The target was a bacterial protein of the PqqD family. Its binding site spanned a group of strands, the adjoining loops and a neighbouring helical surface. All structures and binding outcomes described here were computed; none was measured.

Target sequence: MDFTEKIYKKDDSIVYRKIADEFIMVPIRQNVGDLESIYTLNETAARIWELIDGKVKVRKIKERIVEEFEVTPEEAEKDIIEHLRQLEGIKAIVEG

The starting design, an 80-residue minibinder, served as the first lead: NNNSKYMREIPLSDEIKIIYNMVLELALEIGKDAEKLVKKEAVKEVRKLFKELEKKDPKMVLILIFVAEVLVSYVIKQMQ

Predicted starting complex, target first:
């Protein structure tokens, strides 16, 4: 039940690429003509995206972000949970 | 709406959606091996729109080229 024990994987509909020093995500769904938005990720979020592989727990992602960036564990946990819920809300990631 | 500390949503303008949909139509025609007047005139129009967009938002042109590559690949795979 602890959120940090969850494991996420990327949804196959998301294409992504670093373009002009920005990390770009584009959701291309079954209805390819329904593209409404694209998304940009900052450096921390791009690293989180890289770590999402269907195998690691959120707790491990948090540990890596704390090691690699200047954030406290408490701040990182709050920010990562909020971010992952947003990614889940746009169906960019799924549990499992 | 989906802006956060980490992620920014960029809603596509009506102009960009039109360009995207024209690119999608071209990808579908390429996948069907369709030809005729739509292919030639549509390609010219898309090139013109990309040149005009490049003056205003060159980064969006790069993003749309990436999207075009993905769309062509997706359509070709669906037709096999």
């Amino acid at each position: 039940m602890d959120f940090t024990e969850k494991i996420y994987k990327k949804d196959d509909s998301i294409v992504y690429r670093k373009i002009a020093d920005e990390f770009i995500m584009v959701p291309i769904r079954q209805n390819v003509g329904d593209l409404e938005s694209i998304y940009t990720l900052n450096e921390t979020a791009a690293r989180i995206w890289e770590l999402i592989d269907g195998k690691v727990k959120v707790r491990k992602i948090k540990e890596r972000i704390v090691e690699e960036f200047e954030v406290t564990p408490e701040e990182a946990e709050k920010d990562i949970i909020e971010h992952l819920r947003q990614l889940e809300g746009i169906k960019a990631i799924v549990e499992g | 709406n989906n802006n956060s500390k980490y992620m920014r949503e960029i809603p596509l303008s009506d102009e960009i959606k039109i360009i995207y949909n024209m690119v999608l139509e071209l990808a579908l025609e390429i996948g069907k091996d369709a030809e005729k007047l739509v292919k030639k005139e549509a390609v010219k129009e898309v090139r013109k729109l990309f040149k005009e967009l490049e003056k205003k938002d060159p980064k969006m042109v790069l993003i749309l080229i990436f999207v075009a590559e993905v769309l062509v690949s997706y359509v070709i795979k669906q037709m096999q």

## Variant 1

With I18T, L28K and V70A introduced, predicted binding stayed about the same, and the starting design was retained. Binder positions 18 and 28 made no persistent target contact before or after. Ala70, in the binder's fourth helix, still met the target's Val15, suggesting that a small side chain sufficed.

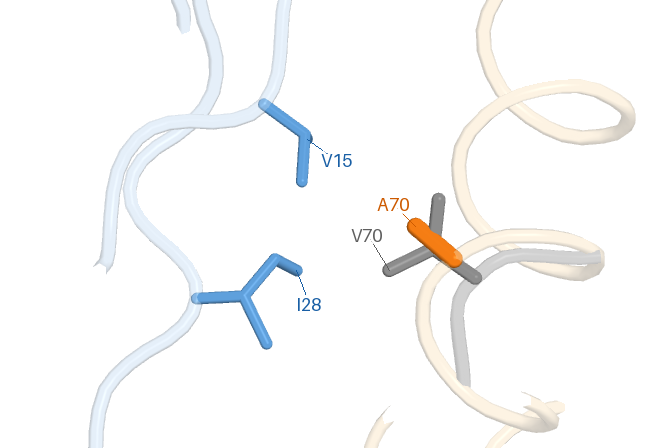
V70A beside target Val15 and Ile28, with the old side chain gray, the new one orange and target residues blue. The close-ups each come from a single predicted structure, whose polar contacts are dashed; only those that persist from model to model count as bonds in the text.

## Variant 2

L24V with F66W came out ahead in the predictions and became the current lead. Val24, in the binder's first helix, kept its contact with target Val32. In the fourth helix, Trp66 covered target Val15, Tyr16, Arg17 and Ile19, as phenylalanine had, and also reached Ile24 and Val26. Broader hydrophobic burial may have helped, although neither mutation was tested alone.

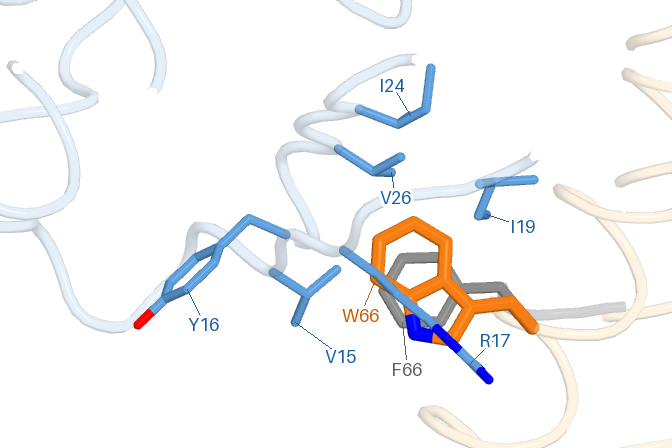
F66W with target Val15, Tyr16, Arg17, Ile19, Ile24 and Val26.

## Variant 3

In the E9K variant, modelled binding was weaker than in the current lead, and the mutation was dropped. On the binder's strand, lysine hydrogen-bonded to target Ser37 and lay against Tyr39, just as glutamate had. The contacts did not explain the loss, though the reversed charge may have mattered.

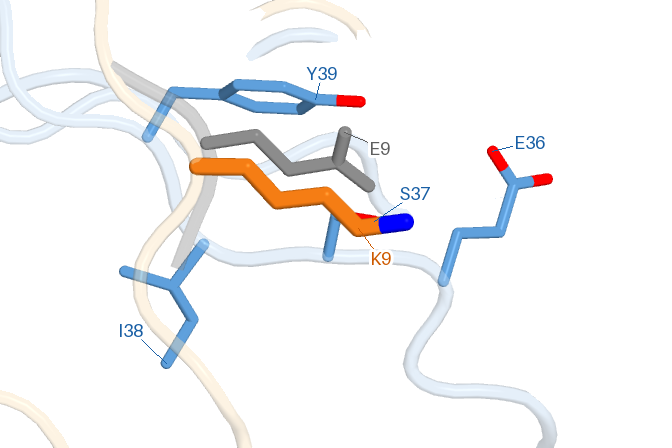
E9K with target Glu36, Ser37, Ile38 and Tyr39.

## Variant 4

Relative to the current lead, M7I, V70N and Y74V together were predicted to bind far worse and were discarded. Ile7 on the binder's strand kept target Tyr39, Leu41 and Gln86 but lost methionine's reach to His83, Leu87 and Ile90. Binder positions 70 and 74 gave up glancing contacts around target Val15. No single mutation could be blamed.

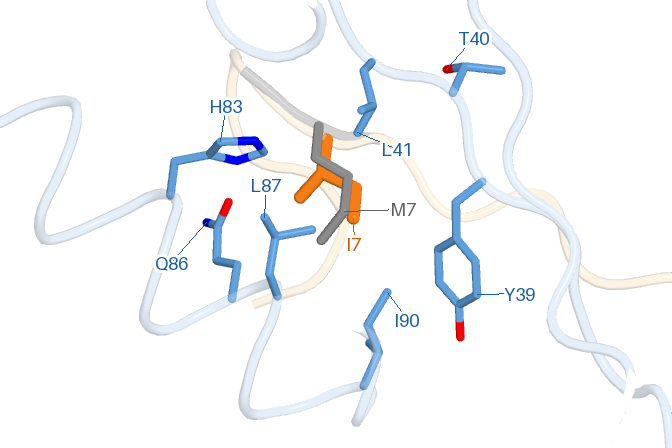
M7I with target Tyr39, Leu41, His83, Gln86, Leu87 and Ile90.

## Variant 5

Predicted affinity for W66F with S73D was essentially unchanged, so the current lead stood. The binder's Phe66 no longer reached target Ile24 and Val26, and position 73 remained outside the interface. Tryptophan's extra coverage therefore seemed dispensable, casting doubt on its role in variant 2.

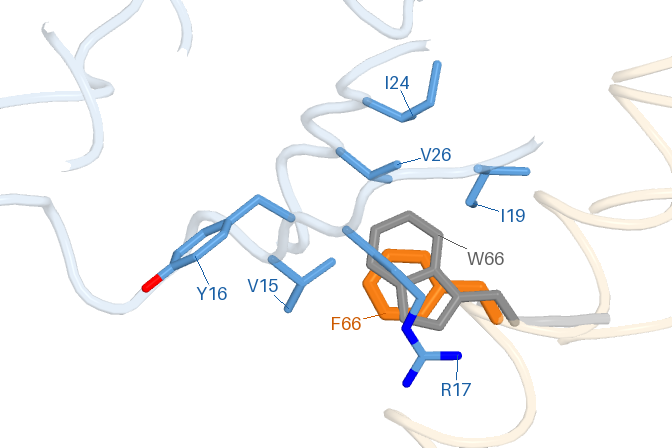
W66F with target Val15, Tyr16, Arg17, Ile19, Ile24 and Val26.

## Variant 6

For Y6H, L12G and M60R, the computed interface was far poorer, and none was kept. The binder's Tyr6 had nestled among target Thr44, Ala45, Ile48, Asp79, Ile80 and His83, its Leu12 had rested on Leu35 and Ile38, and its Met60 had grazed Ile38. The variant could not be placed reliably on the target, so its new contacts were unknown.

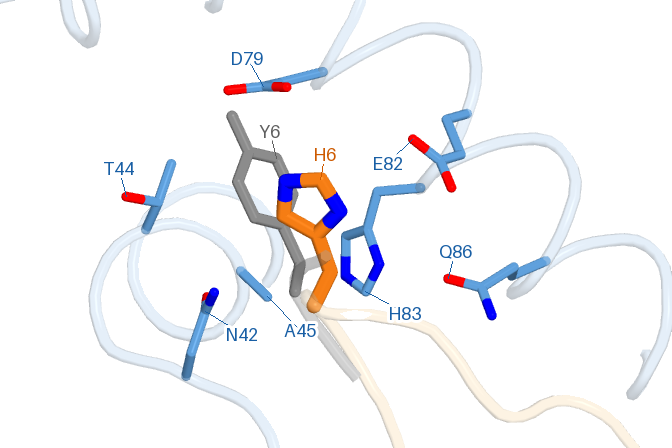
Y6H with target Asn42, Thr44, Ala45, Asp79 and His83.

## Variant 7

Introducing R8K and K59E weakened predicted binding, leaving the current lead in place. Lys8 preserved the binder's backbone pairing with target Thr40. In the fourth helix, however, Glu59 replaced a salt bridge to target Glu22 with a nearby like charge. That repulsion plausibly outweighed a new hydrogen bond to the backbone of target Asp21.

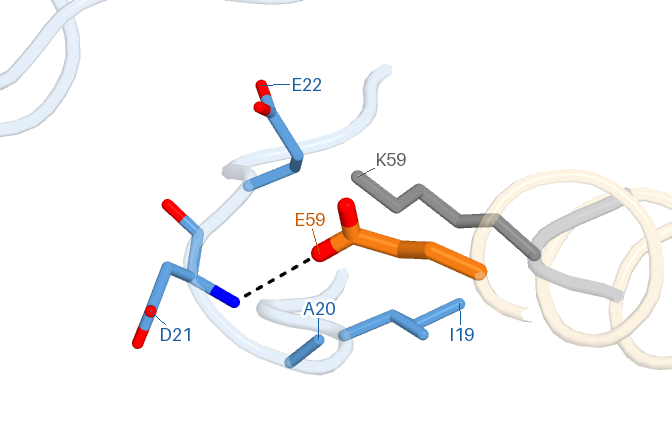
K59E with target Ile19, Ala20, Asp21 and Glu22.

## Variant 8

N2L with R8V was computed to be about level with the current lead and was not adopted. Near the binder's N-terminus, Leu2 traded faint contacts with target Tyr39 and Ile90 for packing against Gln86. Val8 still paired with target Thr40 through the backbone, which probably explained the tolerance for a different side chain.

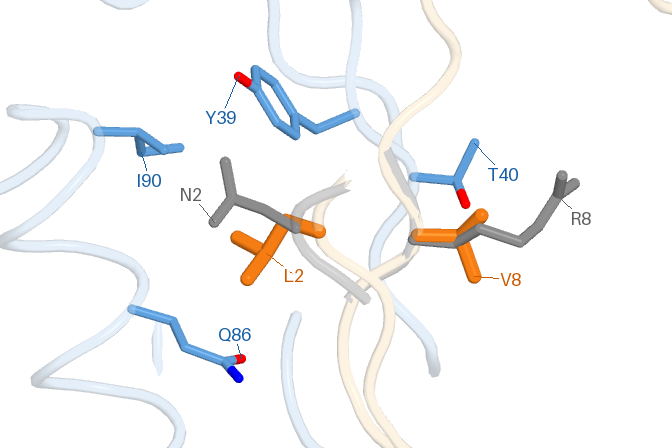
R8V and N2L with target Tyr39, Thr40, Gln86 and Ile90.

## Variant 9

With I10L, the modelled association was weaker, and isoleucine was retained. Leucine kept the backbone pairing and packing with target Ile38 and added Thr40, but the binder's Leu12 lost its backbone bond to target Glu36. Isoleucine, which branches close to the backbone and favors strands, may have held this segment in better register.

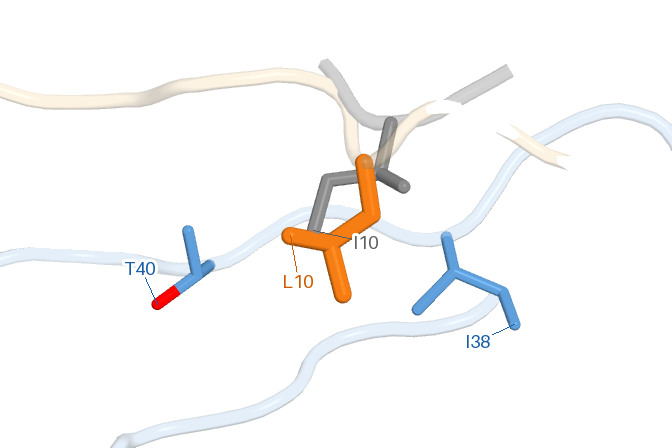
I10L with target Ile38 and Thr40.

## Variant 10

Y6S, I10M and Y20L were together expected to bind worse than the current lead and were set aside. The binder's Ser6 hydrogen-bonded to target His83 and Gln86 but vacated most of tyrosine's pocket. Met10 still engaged target Ile38, whereas Leu20 lost tyrosine's hold on the target loop from Val32 to Leu35. Any of these could have contributed.

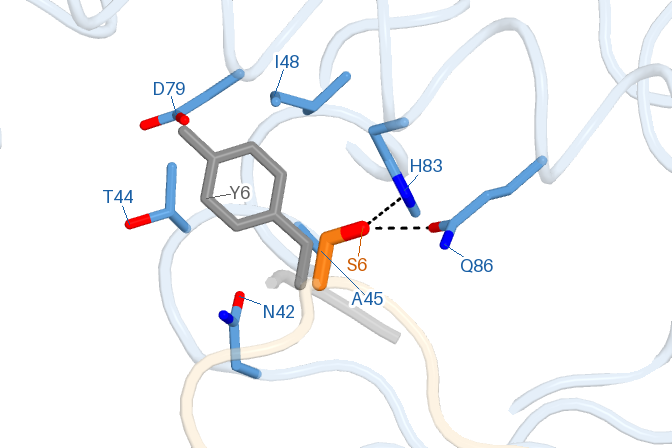
Y6S with target Thr44, Ala45, Ile48, Asp79, His83 and Gln86.

## Variant 11

Predicted affinity for I30Y went up, making it the current lead. Neither side chain at this position in the binder's first helix had lasting target contact, so the effect was presumably indirect. Earlier in that helix, Ser13 gained backbone bonding to target Glu36 and Ile16 met target Leu35, while the binder's Leu12 and Lys17 lost some packing there.

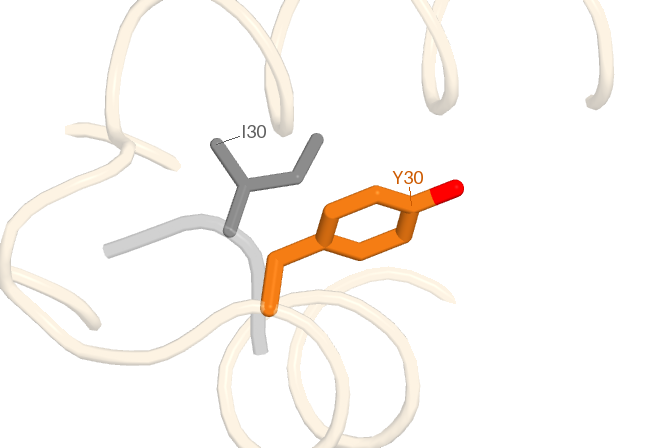
I30Y, with the old binder laid onto the new pose and no target residue close enough to draw.

## Variant 12

The modelled interface for N3K, I10A and Y74S fell behind that of the current lead, and all were rejected. The binder's Lys3 lost a backbone hydrogen bond to target Gln86, Ala10 kept target Ile38 but lost Thr40, and Ser74 kept target Val32 but lost Ile28. Reduced nonpolar packing was a plausible, though unisolated, cause.

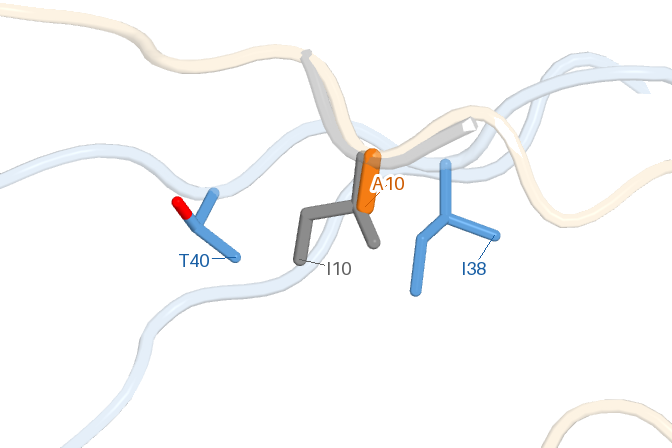
I10A with target Ile38 and Thr40.

## Variant 13

When K51P, W66F and V70A were introduced, predicted binding improved, and all were carried forward. Position 51, in the binder's third helix, stayed away from the target. Phe66 retained all of tryptophan's partners, and Ala70 still met target Val15 and Ile28. The binder's Glu69 gained a salt bridge to target Arg17, and its Tyr74 reached target Arg29. The smaller side chains may have seated the fourth helix better, but Pro51 could also have contributed.

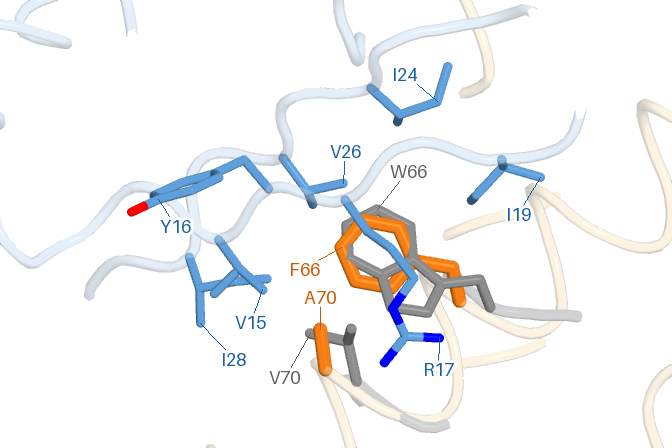
W66F and V70A with target Val15, Arg17, Ile19, Ile24, Val26 and Ile28.

## Variant 14

Y6Q, S13Q and F66R came out far behind in the predictions, so the current lead remained. The binder shifted on the target. Its Gln6 lost target Thr44, Ile48 and Ile80, its Gln13 lost backbone bonding to target Glu36, and its Arg66 touched only target Ile19. Arginine probably suited this largely hydrophobic patch beside target Arg17 poorly, though the effects could not be separated.

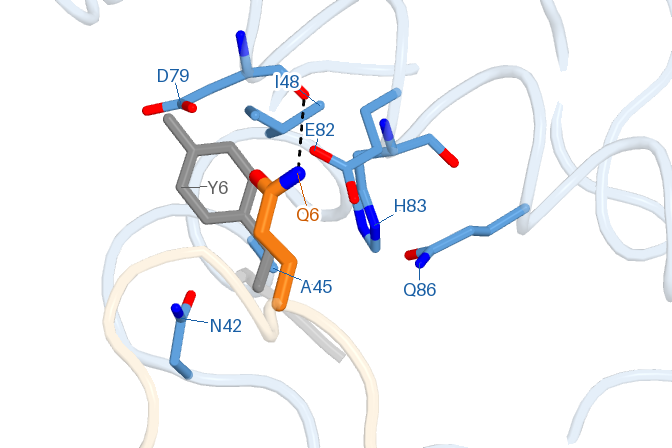
Y6Q with target Asn42, Ala45, Ile48, Asp79 and His83.

## Variant 15

In the Y6F variant, computed binding was about as strong as in the current lead, which kept its tyrosine. Phenylalanine preserved backbone pairing with target Asn42 and packing against Thr44, Ala45, Asp79 and His83, though not Ile48 or Ile80. The six-membered ring thus appeared to matter more than the hydroxyl.

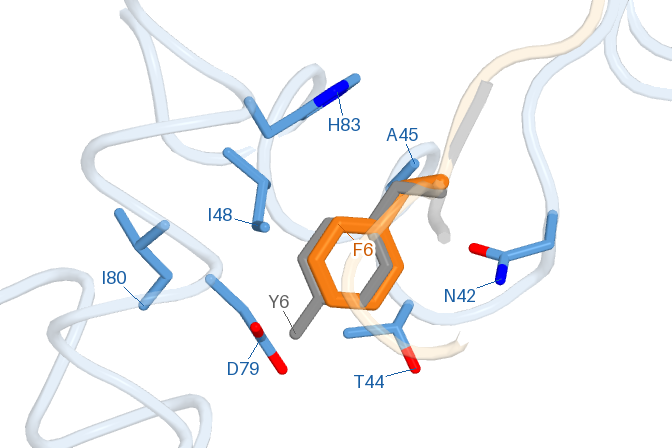
Y6F with target Asn42, Thr44, Ala45, Ile48, Asp79, Ile80 and His83.

## Variant 16

M7I alone was predicted to bind much like the current lead and was not taken up. Isoleucine again held target Tyr39, Leu41 and Gln86 while losing His83 and Ile90. This tolerance suggested that variant 4 had suffered from V70N, Y74V or the combination, although the lead had since changed.

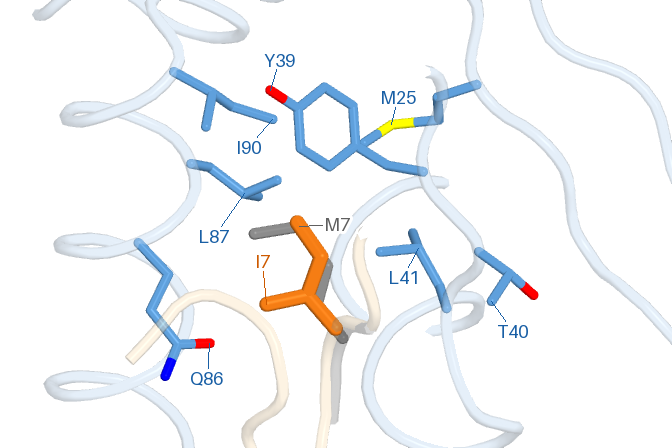
M7I with target Tyr39, Leu41, Gln86 and Ile90.

## Variant 17

Predicted affinity for Y6T, I16L and F66V dropped sharply, and the variant was discarded. The binder's Thr6 hydrogen-bonded to target Gln86 but packed only against His83, and its Val66 retained just target Arg17 and Ile19. Leu16 extended from target Leu35 to Glu36 and Ser37, which apparently could not offset the removal of both aromatic rings.

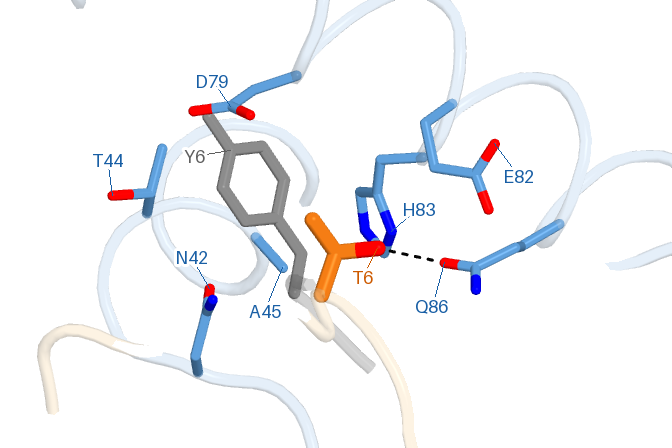
Y6T with target Asn42, Thr44, Ala45, Asp79, His83 and Gln86.

## The resulting design

Variant 13 was the best overall, with a confidently modelled interface and far better predicted binding than the start. It carried L24V, I30Y, K51P and V70A, with position 66 restored to phenylalanine.

Final sequence: NNNSKYMREIPLSDEIKIIYNMVVELALEYGKDAEKLVKKEAVKEVRKLFPELEKKDPKMVLILIFVAEALVSYVIKQMQ

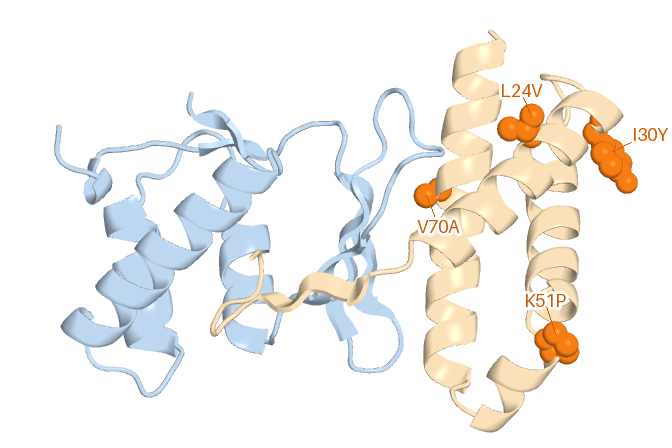
The final complex, with the target pale blue, the binder pale orange and side chains that differ from the start as orange spheres.

The predictions favored a binder whose residues 6 to 13 paired through their backbone with the target between Asn42 and Glu36. Along this stretch, they favored tyrosine or phenylalanine at position 6 to fill the pocket by target Ala45 and His83, glutamate over lysine at 9, and isoleucine at 10 against target Ile38. Position 7 accepted methionine or isoleucine, and position 8 seemed to need chiefly its backbone.

In the fourth helix, the predictions favored phenylalanine or tryptophan at 66 over the patch around target Ile19 and Val26, with Lys59 facing target Glu22 and Glu69 facing target Arg17. Alanine sufficed at 70, and the binder's Tyr20 and Tyr74 flanked the target loop around Val32. Tyr30 improved predicted binding without direct contact. The clearest changes to avoid were E9K and I10L. On evidence from combined mutations only, the predictions also disfavored an acid at 59 and small or strongly polar replacements for the rings at 6 and 66.